# Mutating a minibinder against the phosphohistidine phosphatase SixA

The target is the phosphohistidine phosphatase SixA from Myxococcia.

Target sequence: MDLFLIRHAIAEERRAGLPDADRQLTDTGRQRFEQMVEGLERGDIRFDRVYTSPWARAVQTAELLAPVNDGKLIATEGLAHSPAPAFFASLEGQTIACVGHEPWMSDTLALLTTGEPDGTWVRFKKGAIAWLRGEPAPASMHLRALWIWKGHQRMQFA

Starting binder sequence: MDEKDIKELEKIIEEINKELEAYKKLEKEVDEDPEFDSEENNKKYNDIMQYLTQQMLQLGRKKNYLKRIIKEKRKKLKQ

The predicted pose of the binder on its target:
Amino acid sequence: MDLFLIRHAIAEERRAGLPDADRQLTDTGRQRFEQMVEGLERGDIRFDRVYTSPWARAVQTAELLAPVNDGKLIATEGLAHSPAPAFFASLEGQTIACVGHEPWMSDTLALLTTGEPDGTWVRFKKGAIAWLRGEPAPASMHLRALWIWKGHQRMQFA
Amino acid sequence: MDEKDIKELEKIIEEINKELEAYKKLEKEVDEDPEFDSEENNKKYNDIMQYLTQQMLQLGRKKNYLKRIIKEKRKKLKQ
């Protein structure tokens, strides 16, 4: 399978009276992730399924993938917290995106590629995308690409 | 024989840990370098960070494999 791990885009900061689950993407977060999606489109990357954490910022990030999503968009509690490899094995699709959160994104990437859930080797910035290929089991996938932002940079797909 | 083999594998893991620390230090230096804050350097930044991440993940995979071999050899020594 081709598995794309996506950390939600830049969201508004925590504040009193705002439940964490309801935090929205910022205008900057939307604009930068839309540029990422344009890059995916230029690279002929298309998803046959998009899964997302049910939190507002993750759902909103997943909705921005519409131009490159040929299939359903599905919210699942399984991406709100650290999923086991069996979670990914249960998903439908061959080229799928999973939108979620740190710290589990980095730990999951490490687990699937190295066999250890130690994500300290991975700098998974907001709106970043990691492309994995293989079997959704420990040490059974390989990192094909990692697209990350630094500050106000735009992704370039050459 | 098997105990000597385990010690040799542990030395290889120690060298992998040294390499991992060197890559981790360089990754942090690149991430913190203000030269890469500009959009004109975006592709260079991403290419370098992807390369460093790939190297660290590859070493991590090798390290985990060697740990499994040591575990199996120690299990046999206790039988």

All structures and outcomes here are computed predictions, not measurements.

## The binder's loop and flanking helices

Design 1. The binder's loop residue Asp37 forms a salt bridge with target Lys150, while Asn46 in helix 2 hydrogen-bonds to the target backbone at Leu146 and Ile148. Is Asp37→Leu + Asn46→Tyr a predicted upgrade?

Result: No, a large downgrade. Leu37 only grazes the target, and Tyr46 rests against target Trp147, Gln153 and Gln156. The new packing probably cannot replace the lost salt bridge and hydrogen bonds, though either mutation could be responsible.

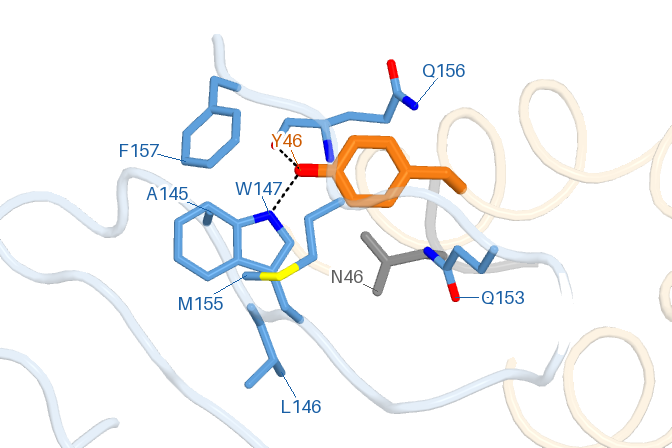
Asn46→Tyr, with the old side chain in gray, the new in orange, and target residues including Leu146, Trp147, Gln153 and Gln156 in blue. Throughout, dashed lines are the polar contacts of just the one model drawn; the text follows the consensus of the predictions, so the two can differ.

Design 2. Binder Glu27, in helix 1, packs and pairs its charge with target Arg123, while binder Asp37 pairs with target Lys150. What does Glu27→Val + Asp37→Lys do to the predicted interaction?

Result: It loosens it greatly. Val27 still touches Arg123, but neither salt bridge survives, and Lys37 finds no lasting partner. These positively charged target residues likely favor acidic neighbors.

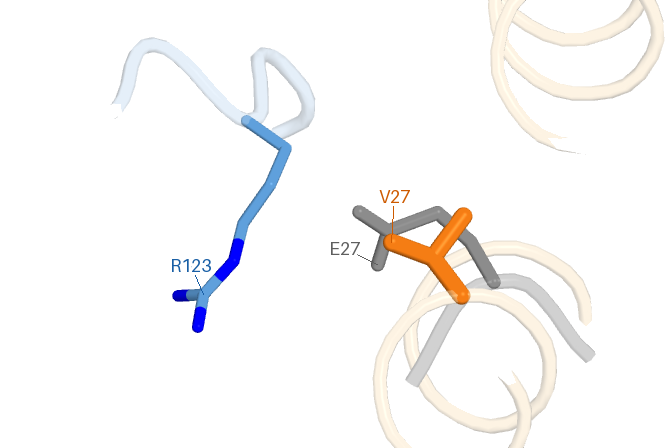
Glu27→Val beside target Arg123.

Design 3. In helix 2, binder Asn42 touches target Gln153 and hydrogen-bonds to the backbone of target Arg154. Binder Asn46 bonds to the target backbone at Leu146 and Ile148. Does Asn42→Ala + Asn46→Thr leave predicted affinity intact?

Result: No, predicted affinity drops. Ala42 keeps the Gln153 contact, but both positions lose their hydrogen bonds. Threonine may be too short to reach the backbone as Asn46 does.

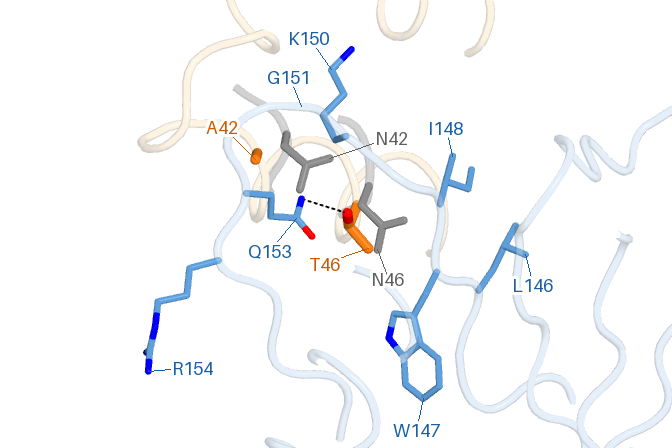
Asn42→Ala + Asn46→Thr near target Leu146, Ile148, Gln153 and Arg154.

Design 4. Binder Glu32, at the end of helix 1, only brushes target Lys150. Is Glu32→Ser a predicted upgrade?

Result: No, more of a sidegrade. Ser32 makes equally slight contact, suggesting that this acid contributes little despite the nearby lysine. The starting binder remains the best design so far.

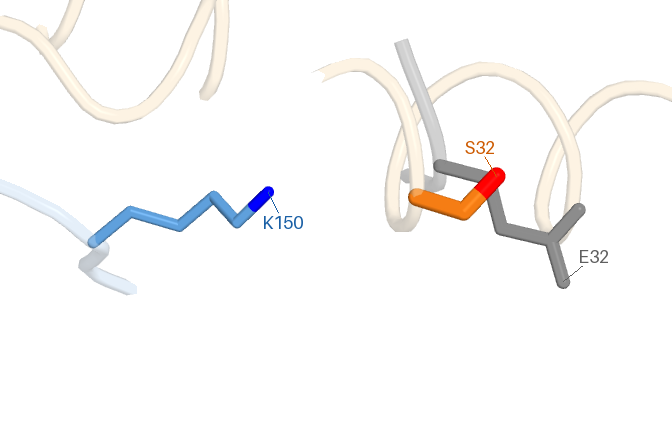
Glu32→Ser near target Lys150.

## Around the target's Trp121 and Lys150

Design 5. Binder Asn42 contacts target Gln153 and the Arg154 backbone. Farther along helix 2, Gly60 scarcely reaches target Thr114. What does Asn42→Ile + Gly60→Ala do to the predicted interaction?

Result: It tightens it, and both mutations carry forward in the new best design so far. Ile42 trades a hydrogen bond for packing against target Gly151 and Arg154, while Ala60 meets target Trp121. Added nonpolar contact and alanine's preference for helices may both help, but neither mutation can be credited alone.

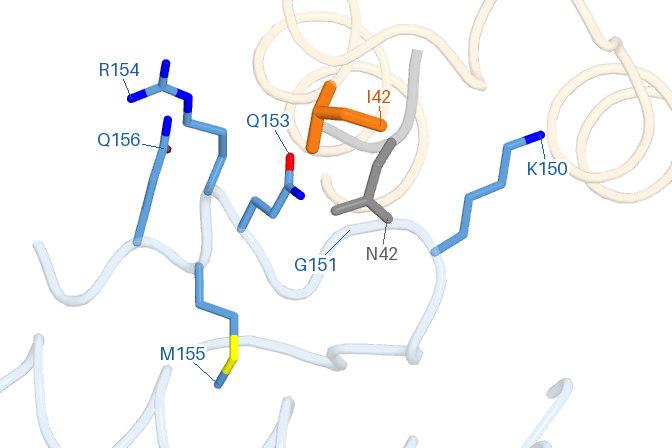
Asn42→Ile among target Gly151, Gln153 and Arg154.

Design 6. Binder Lys24, in helix 1, now hydrogen-bonds to the backbone of target Thr120, and binder Ala60 lies against target Trp121. Does Lys24→Arg + Ala60→Lys leave predicted affinity intact?

Result: No, predicted affinity falls sharply. Arg24 gives up the hydrogen bond and leans on Trp121. Lys60 touches target Thr114 and Trp121 and gains a salt bridge with target Asp118. The contacts do not explain so large a loss, though longer, charged side chains may crowd the tryptophan.

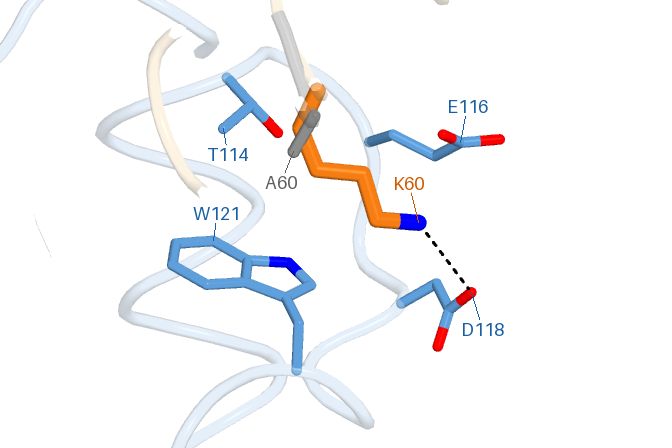
Ala60→Lys beside target Thr114, Asp118 and Trp121.

Design 7. Binder Glu32 lightly touches target Arg123 and Lys150, and Phe36 in the binder's loop grazes the same lysine. Is Glu32→Lys + Phe36→Val a predicted upgrade?

Result: No, a downgrade. Val36 packs against Lys150, but Lys32 has no stable contact, and binder Asp37 loses its salt bridge. A shifted loop or the added positive charge may disturb that pairing.

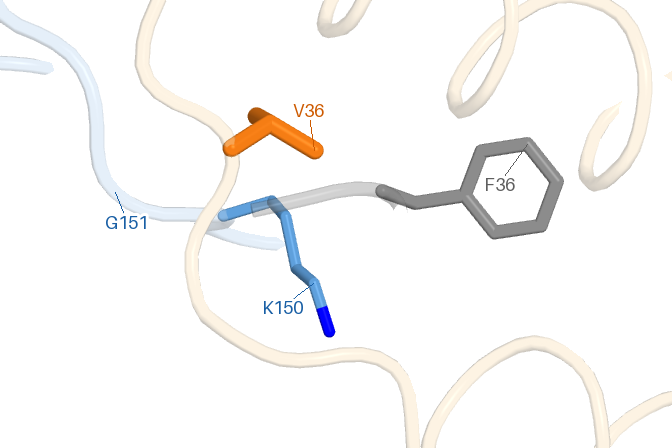
Phe36→Val near target Lys150 and Gly151, with the old binder laid onto the new pose.

Design 8. Binder Tyr45, in helix 2, lies across target Ile148, Lys150 and Gly151. What does Tyr45→Phe do to the predicted interaction?

Result: Nothing notable; the interaction holds. Phe45 still covers Ile148 and Lys150, suggesting that the ring matters more than the hydroxyl. The best design so far keeps tyrosine.

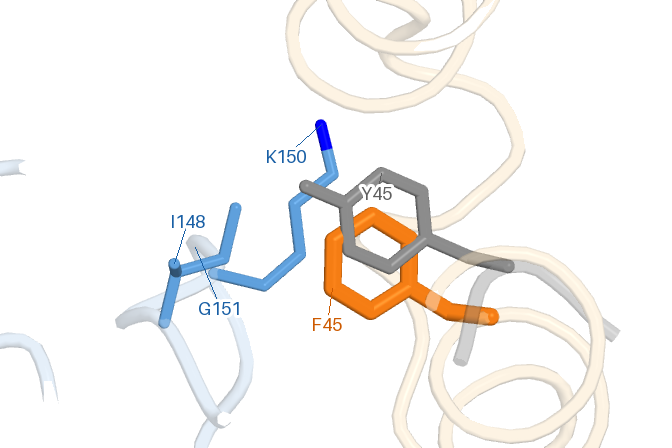
Tyr45→Phe against target Ile148, Lys150 and Gly151.

Design 9. Binder Leu20, in helix 1, just reaches target Trp121, while binder Ile42 sits against target Gly151 and Arg154. Does Leu20→Val + Ile42→Leu leave predicted affinity intact?

Result: Yes, predicted affinity is intact. Val20 stays peripheral, and Leu42 shifts to target Met155. This target loop seems to accommodate either nonpolar shape. Neither mutation is kept.

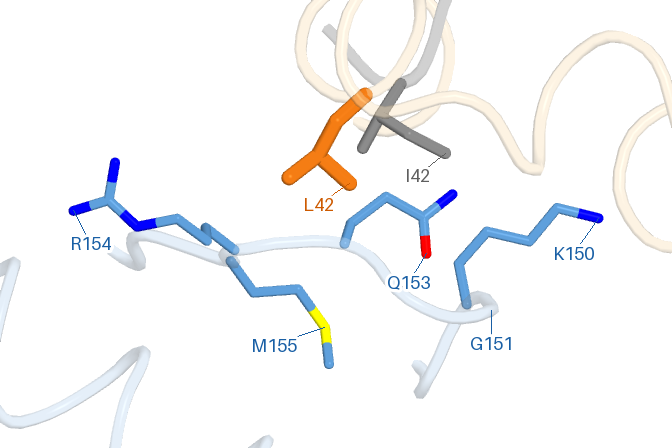
Ile42→Leu near target Gly151, Arg154 and Met155.

## Helix 2 along the target's helix and strands

Design 10. Binder Arg61 hydrogen-bonds to the backbone of target Thr113 and rests on target Thr114. Is Arg61→Gln a predicted upgrade?

Result: No, a sidegrade, and arginine stays. Gln61 reproduces both interactions, so the ability to donate a hydrogen bond probably matters more here than positive charge.

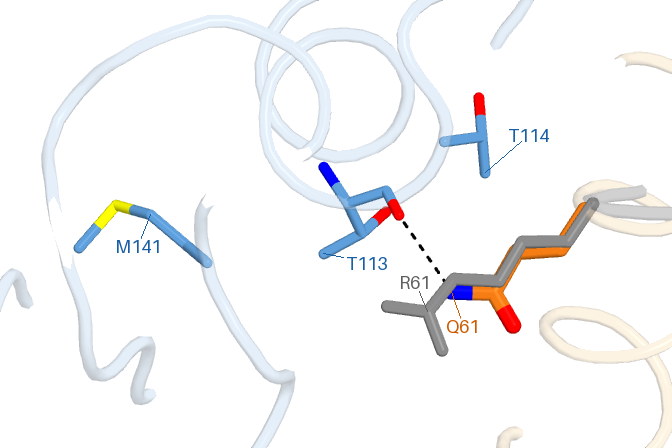
Arg61→Gln beside target Thr113, Thr114 and Met141.

Design 11. Binder Met49 skims target Ile148, while binder Leu57 nestles among target Thr113, Trp121 and Leu143. What does Met49→Ile + Leu57→Ile do to the predicted interaction?

Result: It loosens it greatly. Ile49 meets target Leu146 and Ile57 keeps leucine's partners, so the contacts offer no clear explanation. Isoleucine branches next to the backbone, which may fit this helix less well at one or both positions.

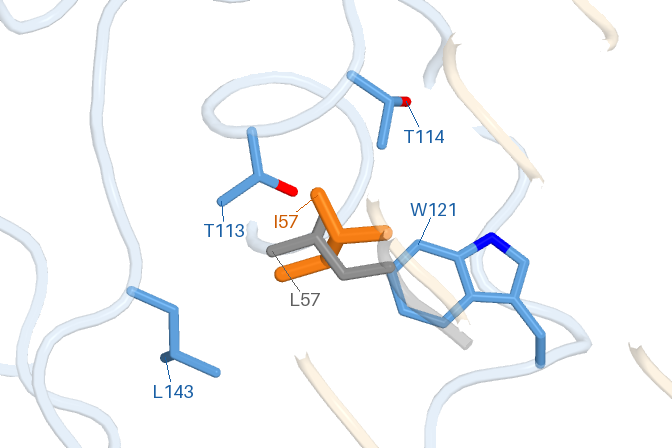
Leu57→Ile among target Thr113, Trp121 and Leu143.

Design 12. Binder Met49 has a flexible side chain in only marginal contact with target Ile148. Does Met49→Trp leave predicted affinity intact?

Result: No, predicted affinity drops. Trp49 reaches target Arg123, Lys125 and Ile148 and hydrogen-bonds to the target backbone at Leu146. However, binder Lys43 now sits near the like-charged target Arg154. Accommodating the rigid ring may cost more than its contacts return.

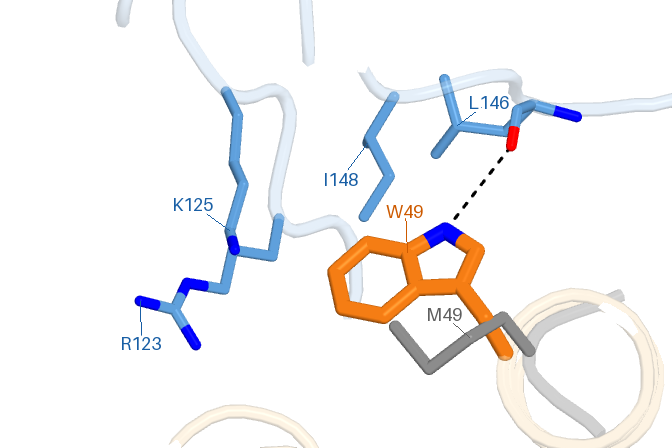
Met49→Trp among target Arg123, Lys125, Leu146 and Ile148.

Design 13. Binder Leu57 occupies the largely nonpolar patch formed by target Thr113, Trp121 and Leu143. Is Leu57→Tyr a predicted upgrade?

Result: No, a downgrade. Tyr57 adds contact with target Thr114 and His142 and a hydrogen bond to the Leu143 backbone, while binder Gln50 loses contact with target Ala145. Together with design 11, this suggests that leucine's shape counts for more than extra reach.

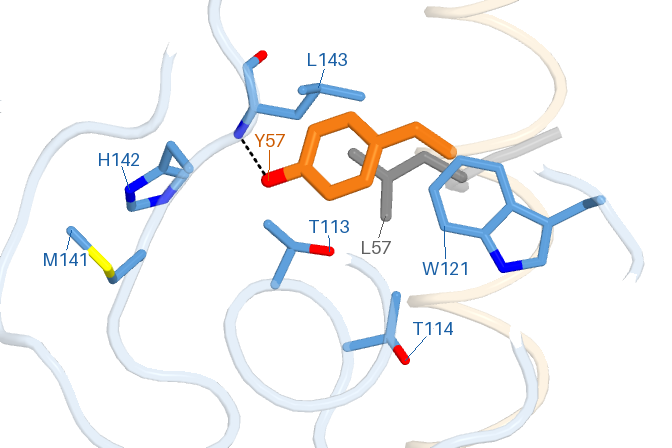
Leu57→Tyr among target Thr113, Trp121, His142 and Leu143.

## The ends of the interface and its aromatic contacts

Design 14. Asp33 in the binder's loop hydrogen-bonds through its backbone to target Lys150. Binder Arg61 bonds to the target's Thr113 backbone and touches Thr114. What does Asp33→Leu + Arg61→Leu do to the predicted interaction?

Result: It loosens it. Leu33 retains the backbone bond, but binder Asp37 loses its salt bridge with Lys150. Leu61 still touches Thr114, yet its side chain cannot donate the hydrogen bond that arginine and glutamine supply. Either loss could account for the decline.

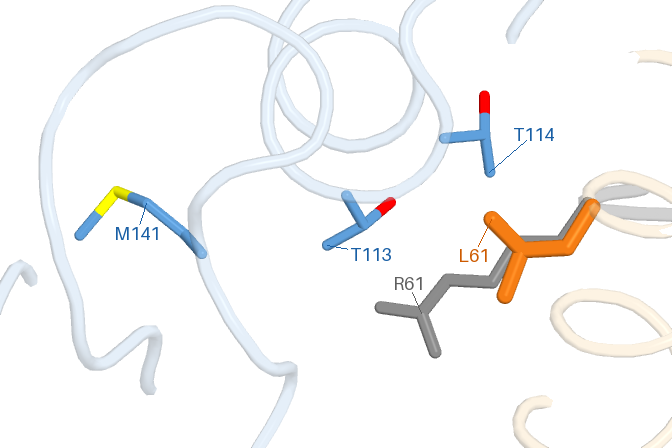
Arg61→Leu beside target Thr113, Thr114 and Met141.

Design 15. Binder Asn64, in helix 2, hydrogen-bonds to the backbone and side chain of target Thr114 and touches target Glu116. Does Asn64→Ala leave predicted affinity intact?

Result: No, predicted affinity actually increases, and Ala64 joins the best design so far. It packs against Thr114 and Glu116, and binder Lys63 gains a salt bridge with target Asp118. A small, helix-favoring residue may let the surfaces settle together. Asparagine's hydrogen bonds may also bring little net gain, since they replace bonds to water.

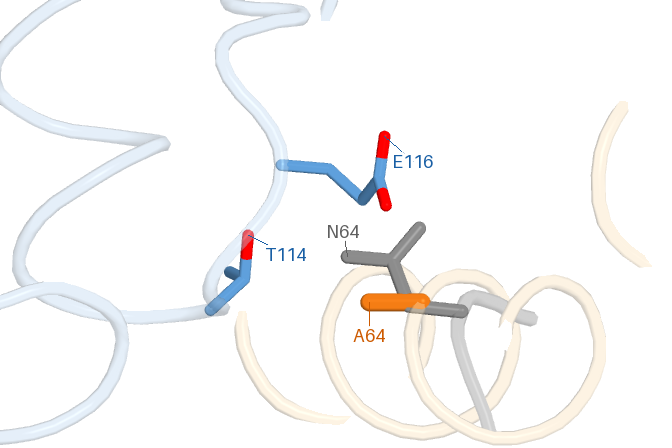
Asn64→Ala beside target Thr114 and Glu116.

Design 16. Binder Glu32 sits at the rim, in glancing contact with target Arg123 and Lys150. Is Glu32→Leu a predicted upgrade?

Result: No, more of a sidegrade, and it is not kept. Leu32 makes no persistent contact. As with serine, the change seems too peripheral to matter.

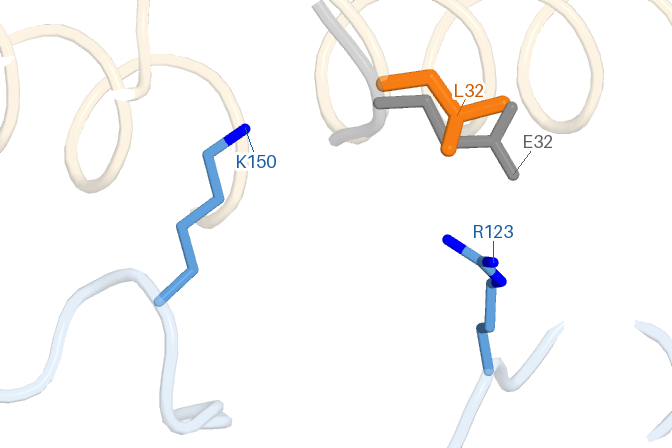
Glu32→Leu near target Arg123 and Lys150.

Design 17. Binder Tyr45 covers target Ile148, Lys150 and Gly151, and binder Ala60 touches target Trp121. What does Tyr45→Leu + Ala60→Ser do to the predicted interaction?

Result: It loosens it. Leu45 retains only Lys150, while Ser60 stays against Trp121 and adds a hydrogen bond to it. Losing the broad ring is a plausible cause, since phenylalanine is tolerated, but the more polar serine may also contribute.

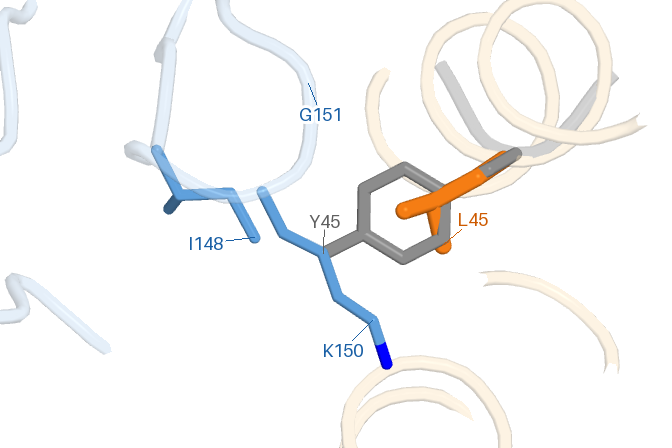
Tyr45→Leu near target Ile148, Lys150 and Gly151.

## What SixA wants from a binder

Design 15 is the best overall. It carries Asn42→Ile + Gly60→Ala + Asn64→Ala and is predicted to bind better than the starting binder.

Final sequence: MDEKDIKELEKIIEEINKELEAYKKLEKEVDEDPEFDSEENIKKYNDIMQYLTQQMLQLARKKAYLKRIIKEKRKKLKQ

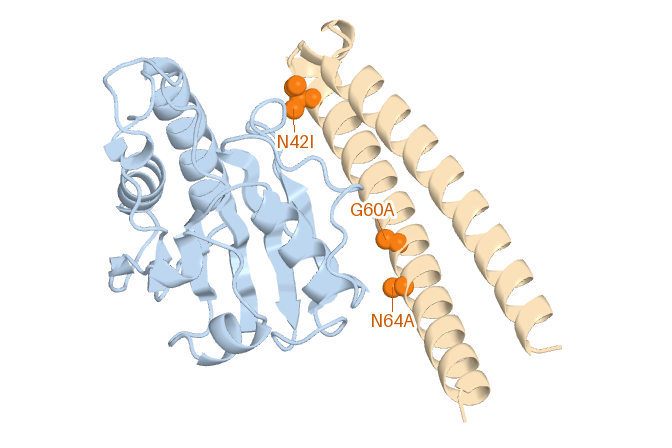
The final complex, with the target in pale blue, the binder in pale orange and side chains that differ from the start as orange spheres.

The predictions favor compact, nonpolar side chains where helix 2 faces the target's Thr113, Thr114, Trp121 and Leu143: leucine at binder position 57 and alanine at 60 and 64. Only the benefit of Ala64 is shown in isolation. Earlier in that helix, they favor an aromatic ring at 45 and accept isoleucine or leucine at 42.

They also favor acids facing the target's Arg123, Lys125 and Lys150, supplied in the final salt bridges by binder Asp31 and Asp37. Every design that loses the Asp37 bridge fares worse, although each carries other changes. The target's backbone appears to suit hydrogen-bonding partners, such as asparagine at binder position 46 and arginine or glutamine at 61.

The predictions disfavor tryptophan at binder position 49 and tyrosine at 57, even though both add contacts. Paired mutations also warn against isoleucines at those positions, longer charged residues around target Trp121, and added lysines in or beside the binder's loop.